# A nanobody against a KTSC domain-containing protein

## The starting design

The starting design was a 120-residue nanobody (VHH) that set all three of its CDR loops against a KTSC domain-containing protein, shown here as a sequence that may be just one domain.

Target sequence: MSIPEMVPVASSNVAEIGHDANTEVLFIRFNDGSLYTYKGVPVFEYEGLLSADSVGSYLHRNIKGNYPYERIG

Starting nanobody: QVQLQESGGGLVQPGGSLRLSCAASGLTAKYYRTSWYRQAPGKERELVATTFSVSGFTQYADSVKGRFTISRDNAKNTVSLQMNSLKPEDTAVYYCNLKFRESGTLYSYWGQGTQVTVSS

Backbone model:
């Protein structure tokens, strides 16, 4: 698994996020160290996460339940 | 330090058009959101339109859909708002806002505003 560049996002739950535009995979690393992938996530969602007032709220409203996911670490 | 300069406001008759521009200086971030907000006297500031720096994805308030178009001019490092079919209720000060995240921190910058007046 090739992990893209991860960007820190000062949040109560999320430590850093990354996105591979070629595969459309969103990577979420949580503060407990766990790493999740969400598949089929277009780049505008990543841009939304990076500029959101709350990363956690954006993740809940727009990502969770809309894209299949898997814990990979 | 990011600075934003709005331009293009003015007085126009109902049904007319205006094009606002927001020029950014000092911006080095790749991923950022640019939004237009407006505030009429005695009312709360409201979001009008948003675009993203890489995808170009756009979002609009219901009150302006089909009449306003947000666009990005990469050559001029500006974001524009084309306002067509203007109505008196569009009268407001329009503000450009730019948000980006760097080193975990969300930064938010505002322009000084430009007045749009729609009246007979």
């Amino acid at each position: 698994m090739s992990i893209p560049e991860m960007v820190p996002v000062a949040s109560s739950n999320v430590a850093e996020i990354g996105h591979d535009a070629n595969t459309e995979v969103l990577f979420i690393r949580f503060n407990d160290g766990s790493l999740y992938t969400y598949k089929g996530v277009p780049v505008f969602e990543y841009e939304g996460l990076l500029s959101a007032d709350s990363v956690g709220s954006y993740l809940h409203r727009n990502i969770k339940g809309n894209y299949p996911y898997e814990r990979i670490g | 330090q990011v600075q934003l300069q709005e331009s293009g406001g003015g007085l126009v008759q109902p049904g007319g058009s205006l094009r606002l521009s927001c020029a950014a200086s000092g911006l080095t971030a790749k991923y950022y959101r640019t939004s237009w907000y407006r505030q009429a006297p005695g009312k709360e500031r409201e979001l009008v339109a948003t675009t993203f720096s890489v995808s170009g994805f756009t979002q609009y308030a219901d009150s302006v859909k089909g009449r306003f178009t947000i666009s990005r001019d990469n050559a001029k490092n500006t974001v524009s708002l084309q306002m067509n079919s203007l109505k008196p209720e569009d009268t407001a000060v329009y503000y450009c806002n730019l948000k980006f995240r760097e080193s975990g921190t969300l930064y938010s910058y505002w322009g000084q505003g430009t007045q749009v007046t729609v009246s007979s």

All structures and binding effects here are model predictions, and experiments might show something different. Positions are numbered sequentially along each chain, without an antibody numbering scheme.

The nanobody sat on a helical stretch of the target and the loops beside it. In CDR1, Y31 lay against the target's Y46, E47 and L50, and R33 against the target's S51. CDR2 gathered around the target's E47, which took hydrogen bonds from the backbone of binder residues S53, V54 and S55 and from the S55 side chain. The binder's F52 covered target E47 and G48, while its S55 and F57 rested on target F44.

In CDR3, K99 formed a salt bridge with the target's D53, and L106 leaned on target S51 and D53. The binder's R101 and G104 reached toward the target loop around V9 and A10.

Each step was made from, and compared with, the best design so far, called the baseline.

## Step 1: F to R at position 52, V to N at 54, L to Q at 106

Under these replacements, interaction with the target was predicted to be strongly disfavored. The variant had no reliable pose, so its contacts could not be read. All three changes made hydrophobic side chains polar, including the ring over target E47 and G48 and the leucine beside target S51. Lost nonpolar packing is a plausible cause, and the baseline stayed as it was.

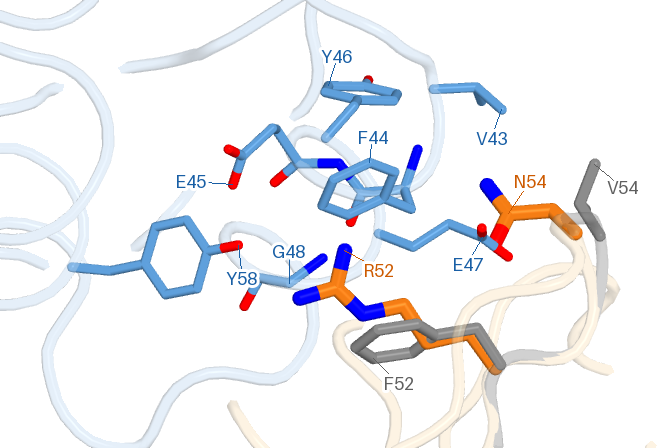
F to R at 52 and V to N at 54, laid onto the earlier pose near target F44, E47 and G48, with old side chains gray, new ones orange and target residues blue. Each close-up shows one of several predicted models, with close polar atoms joined by dashes; a bond that most other predictions lack is treated as absent in the text.

## Step 2: R to N at position 101

The computed result for this replacement was tighter binding, and the variant became the baseline. The arginine had packed against the target's V9 and L50 and hydrogen-bonded to the backbone of target L50 and A52. Asparagine kept the packing, bonded to the backbone of target A10 and L50, and also paired its own backbone with that of L50.

Elsewhere, the binder's R33 gained a hydrogen bond to the backbone of target G48, and its F52 reached target F44. A short, neutral amide may fit between the target's loop and helix better than a long, charged chain, letting the rest of the nanobody settle.

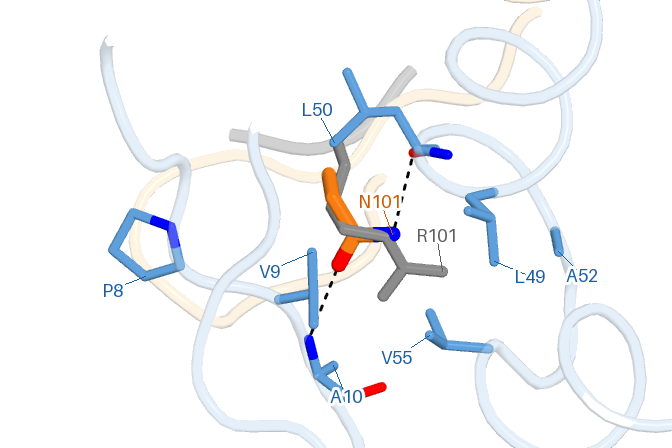
R to N at 101, with target V9, A10, L50 and A52.

## Step 3: Y to M at position 31, S to T at 53, V to R at 54

The predicted outcome for engagement of the target was a large loss, with no dependable pose. Methionine removed the binder's ring from target Y46 and L50, while the other replacements altered residues whose backbone held target E47. Backbone bonds depend on loop shape, which new side chains can disturb, but no single replacement could be blamed.

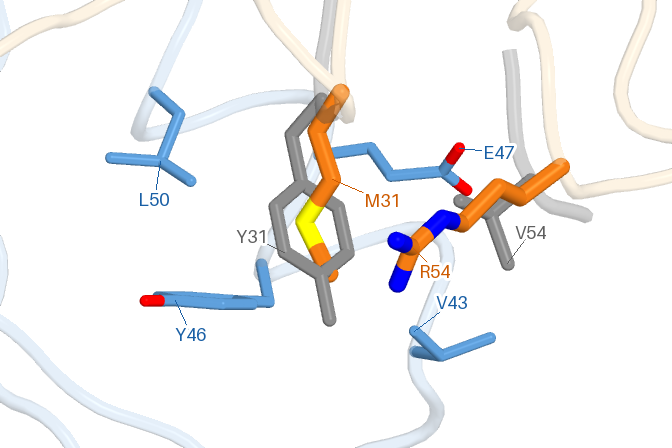
Y to M at 31 and V to R at 54, laid onto the earlier pose beside target Y46, E47 and L50.

## Step 4: Y to M at position 31, R to N at 33, F to A at 100

In terms of modelled binding, this variant was severely impaired and could not be placed with confidence. Besides losing the tyrosine ring, it shortened the binder's R33, which had hydrogen-bonded to target S51 and the backbone of target G48. Asparagine may have lacked the reach. The binder's F100 had only grazed target L50 and S51, though it could have supported CDR3.

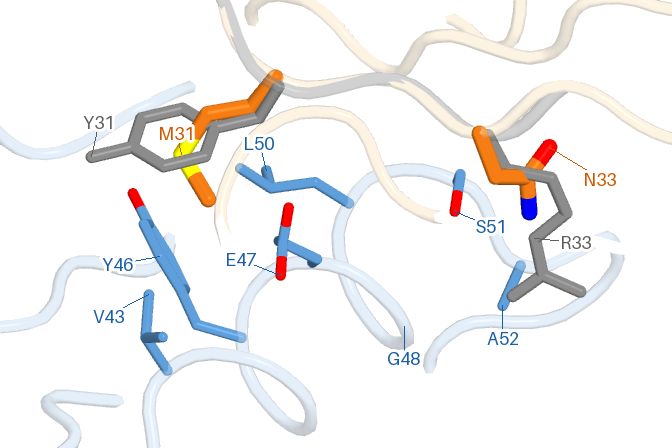
Y to M at 31 and R to N at 33, laid onto the earlier pose near target Y46, G48, L50 and S51.

## Step 5: S to G at position 103

For this variant, expected binding was on par with the baseline's, and the replacement was not kept. Serine and glycine both just brushed the target's P8, suggesting that the hydroxyl contributed little.

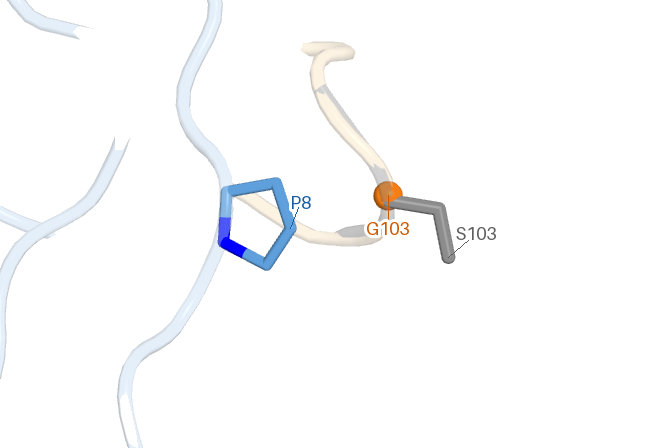
S to G at 103, beside target P8.

## Step 6: S to R at position 53

With arginine here, interaction was predicted to be heavily disfavored, and no trustworthy pose emerged. A positive charge near the target's E47 might look attractive, but the binder's S53 had engaged that glutamate through its backbone. The much larger side chain may have upset the local shape that this bond required.

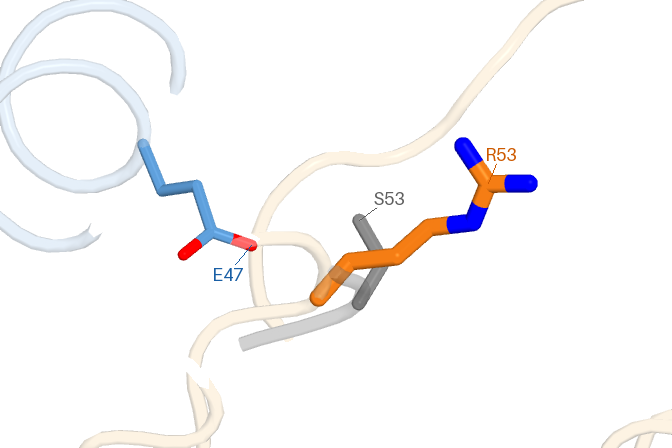
S to R at 53, laid onto the earlier pose next to target E47.

## Step 7: F to S at position 52, S to Y at 103, L to G at 106

Computed binding for this combination was far weaker, and the pose was uncertain. The binder lost the ring spanning target F44, E47 and G48 and the leucine against target S51 and D53, while gaining bulk near target P8. Stripping two packing side chains could explain the result, although the new tyrosine may have contributed.

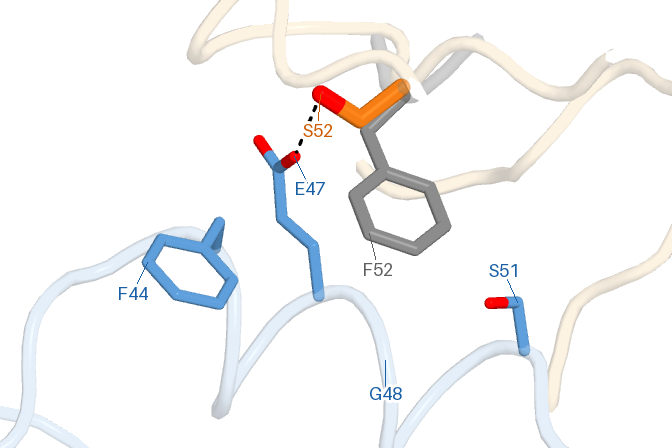
F to S at 52, with target F44, E47, G48 and S51.

## Step 8: Y to G at position 31, F to L at 52, T to S at 105

The modelled effect on engagement was a major loss, leaving no credible pose. Glycine offered no side chain to target Y46 and L50. Leucine kept binder position 52 hydrophobic but lacked a flat face to lay over target G48. Either change seemed a likelier cause than trimming the binder's T105, which had hardly met target A10.

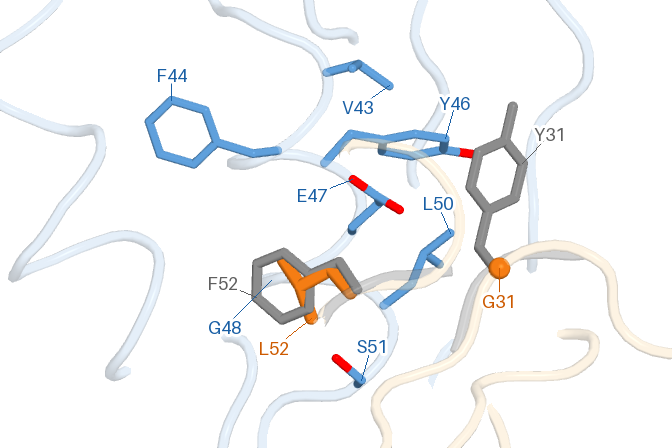
Y to G at 31 and F to L at 52, laid onto the earlier pose by target F44, Y46, G48 and L50.

## Step 9: S to T at position 53, S to V at 55, G to F at 104

Predicted binding was badly impaired, with no settled placement on the target. Valine could not supply the hydrogen bond that the binder's S55 hydroxyl had made to target E47, and threonine added a branch nearby. The binder's G104, by then paired backbone to backbone with target P8, acquired a large ring. Both lost bonding and crowding were possible.

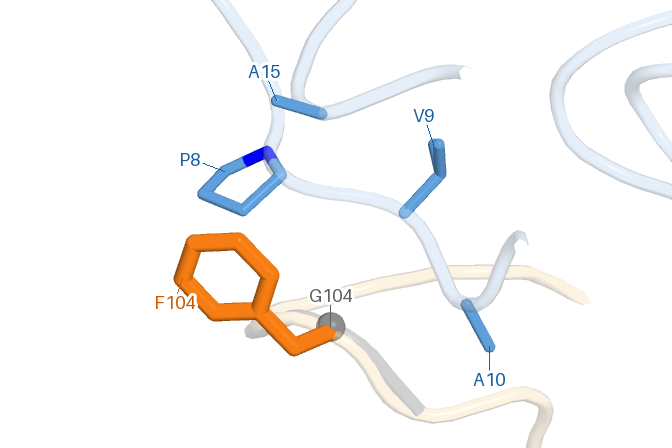
G to F at 104, with target P8, V9 and A10.

## Step 10: S to K at position 53, F to S at 100, T to W at 105

Binding was expected to be much weaker than the baseline's, and the pose was unreliable. The binder's F100 and T105 had made only glancing contacts. Lysine, like arginine in step 6, put a long positive chain where serine's backbone had bonded to target E47. That resemblance made it a suspect without isolating it.

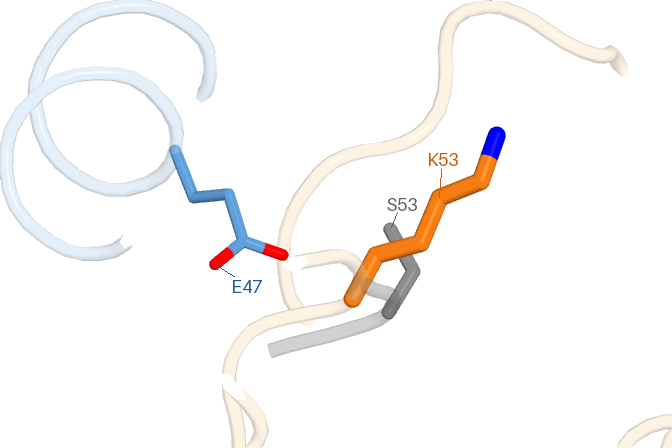
S to K at 53, laid onto the earlier pose beside target E47.

## Step 11: S to G at position 53

Under this replacement, the modelled interaction was strongly disfavored. Glycine still made the backbone bond to target E47, and the binder's V54 gained packing on that residue, while its F52 lost touch with target F44. These modest shifts did not fully explain so large a drop. Since both larger and smaller residues had fared poorly, serine itself may have helped hold CDR2 in shape.

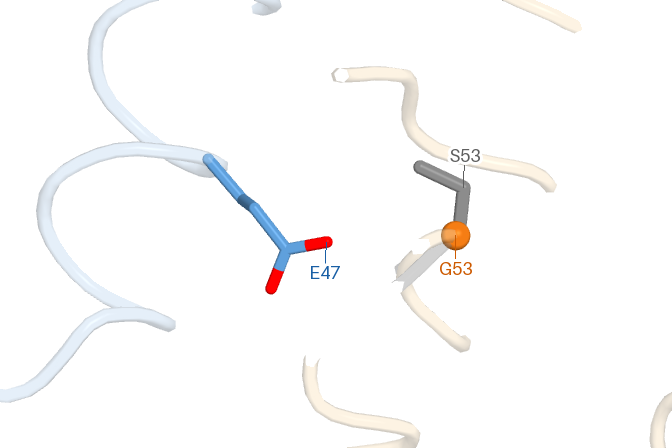
S to G at 53, with target E47.

## Step 12: R to L at position 33, S to R at 55, N to H at 101

The calculation gave far weaker binding for this set, without a convincing pose. Leucine could not reproduce the binder's side-chain hydrogen bonds to target G48 and S51. Arginine replaced the small hydroxyl serving target E47, and histidine put a ring where asparagine had fitted between target A10 and L50. All three loops were altered, so the cause remained open.

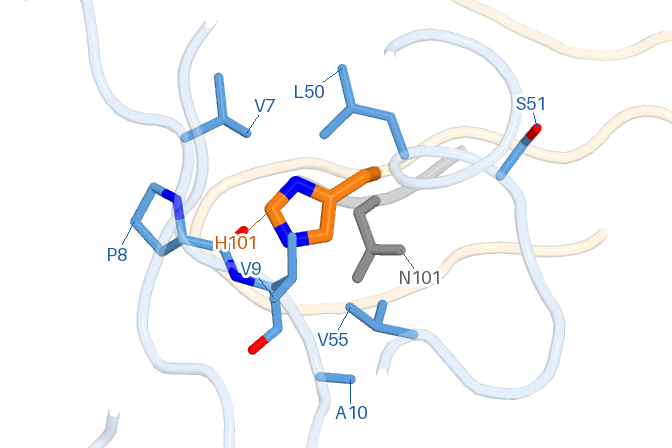
N to H at 101, laid onto the earlier pose among target P8, V9, A10 and L50.

## Step 13: F to W at position 52

The predicted outcome of this lone replacement was a steep loss of engagement, and no firm pose was found. Phenylalanine had lain across target F44, E47 and G48, where glycine lets a ring approach the helix closely. Tryptophan is aromatic too, so the result suggested that the site needed a particular size and shape.

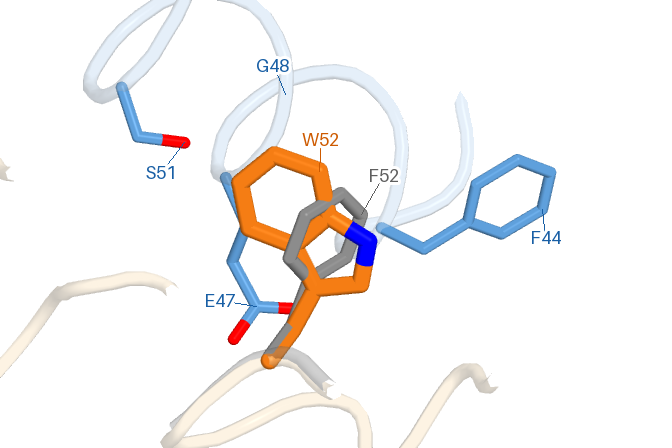
F to W at 52, laid onto the earlier pose over target F44, E47 and G48.

## Step 14: Y to M at position 31, F to H at 52, L to K at 106

This variant's computed binding was greatly impaired, and its placement was doubtful. Lysine might have paired with the target's D53, but it replaced a leucine that had packed there. Histidine offered target F44 a smaller, more polar ring, and methionine again removed the tyrosine from target Y46. Poorer packing at any of these sites could have been responsible.

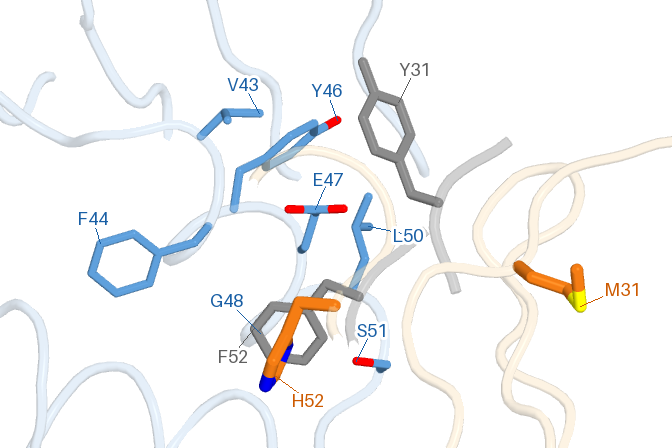
F to H at 52 and Y to M at 31, laid onto the earlier pose near target F44, Y46, G48 and L50.

## Step 15: V to D at position 54, G to N at 104, L to V at 106

Expected binding fell far below the baseline's, with no usable pose. Aspartate brought a negative charge to a binder residue bonded to the negative target E47, which may have caused repulsion. Asparagine added polar bulk near target P8, and valine shortened the reach toward target S51 and D53. Their effects could not be separated.

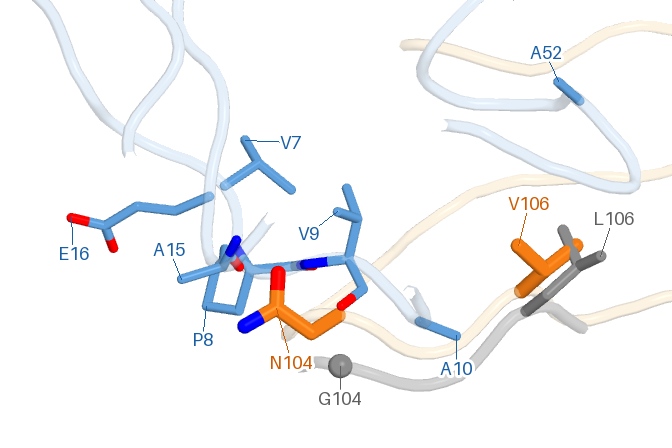
G to N at 104 and L to V at 106, laid onto the earlier pose near target P8, V9, A10 and A52.

## Step 16: Y to R at position 32, S to G at 103, G to A at 104

With these replacements, interaction was predicted to be favored, and all three entered the baseline. Binder position 32 had no steady target contact before or after, and position 103 still only skimmed target P8. At 104, glycine's backbone bond to target P8 gave way to alanine packing against target P8 and V9.

The binder's Y31 regained contact with target E47. Its N101 gained a hydrogen bond to the backbone of target P8 but lost its contacts with target V9 and A10, and its R33 lost the bond to target G48.

A methyl group suits nonpolar proline and valine, making alanine an appealing explanation, especially as the glycine at 103 had been neutral alone. Still, an indirect effect of the new arginine, or of the combination, could not be excluded.

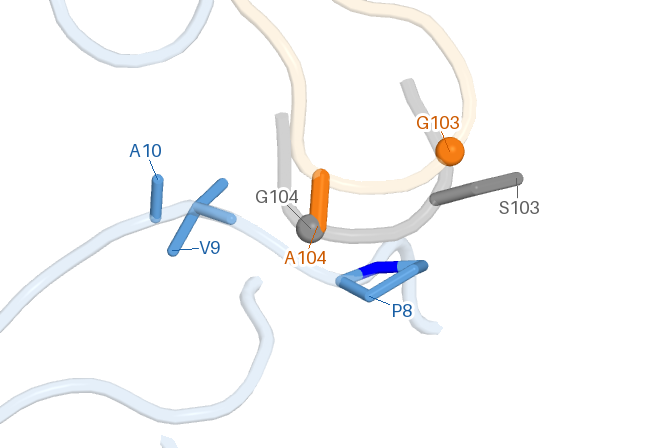
G to A at 104 and S to G at 103, with target P8, V9 and A10.

## Step 17: F to W at position 52, S to R at 55, A to I at 104

Computed binding was much weaker for this variant, which had no secure pose and was set aside. Tryptophan at 52 had already been damaging alone. Arginine also removed the binder's hydroxyl bond to target E47, and isoleucine may have been too large for alanine's place against target P8 and V9.

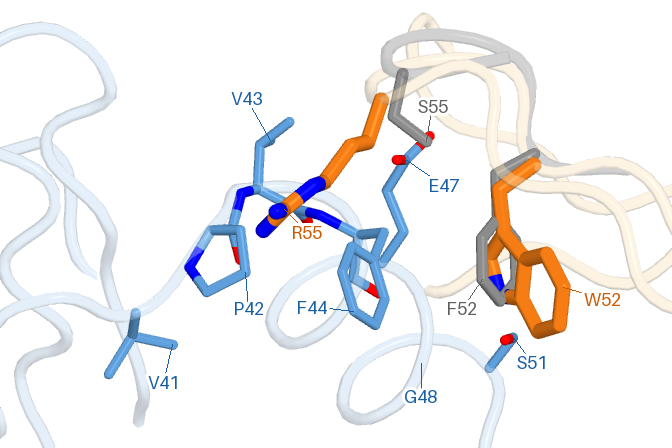
F to W at 52 and S to R at 55, laid onto the earlier pose near target F44, E47 and G48.

## The resulting design

The best design came from step 16. It carried R to N at position 101, Y to R at 32, S to G at 103 and G to A at 104. Its predicted binding was far better than the starting design's, and its interface was modelled with confidence.

Final nanobody: QVQLQESGGGLVQPGGSLRLSCAASGLTAKYRRTSWYRQAPGKERELVATTFSVSGFTQYADSVKGRFTISRDNAKNTVSLQMNSLKPEDTAVYYCNLKFNEGATLYSYWGQGTQVTVSS

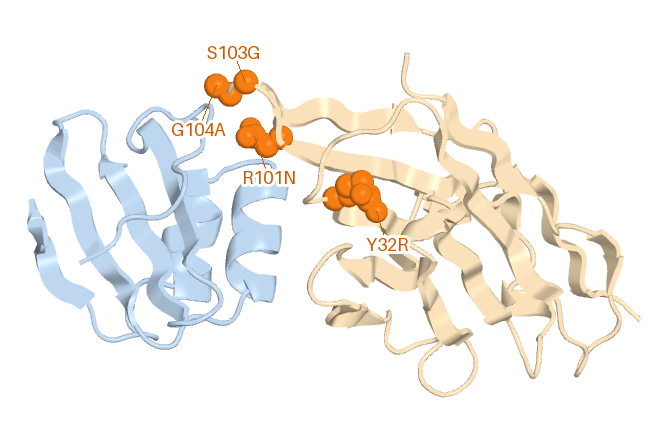
The whole final complex, with the target pale blue, the binder pale orange and side chains that differ from the start as orange spheres.

## What this target wants from a binder

The predictions favored keeping CDR2 fitted around the target's E47, with backbone hydrogen bonds from binder positions 53 to 55. The clearest preferences were phenylalanine at 52, lying over target F44, E47 and G48, and serine at 53. The hydroxyl of the binder's S55 and the ring of its F57 completed this patch.

Along the rest of the site, the favored design kept a tyrosine at binder position 31 against target Y46 and L50, an arginine at 33 and a leucine at 106 against target S51, and a lysine at 99 paired with target D53. Support for these was less direct, since positions 31, 33, 55 and 106 changed only in combinations, and 57 and 99 never changed.

In CDR3, the predictions favored compact residues: asparagine at 101, bonding to the target's backbone and packing on target L50, and possibly alanine at 104 against target P8 and V9. Position 103 accepted serine or glycine. They argued against tryptophan at 52 and arginine or glycine at 53 and, more tentatively, against bulk at 104, charged residues at 54 or 55, and removing the rings that lay on the target's helix.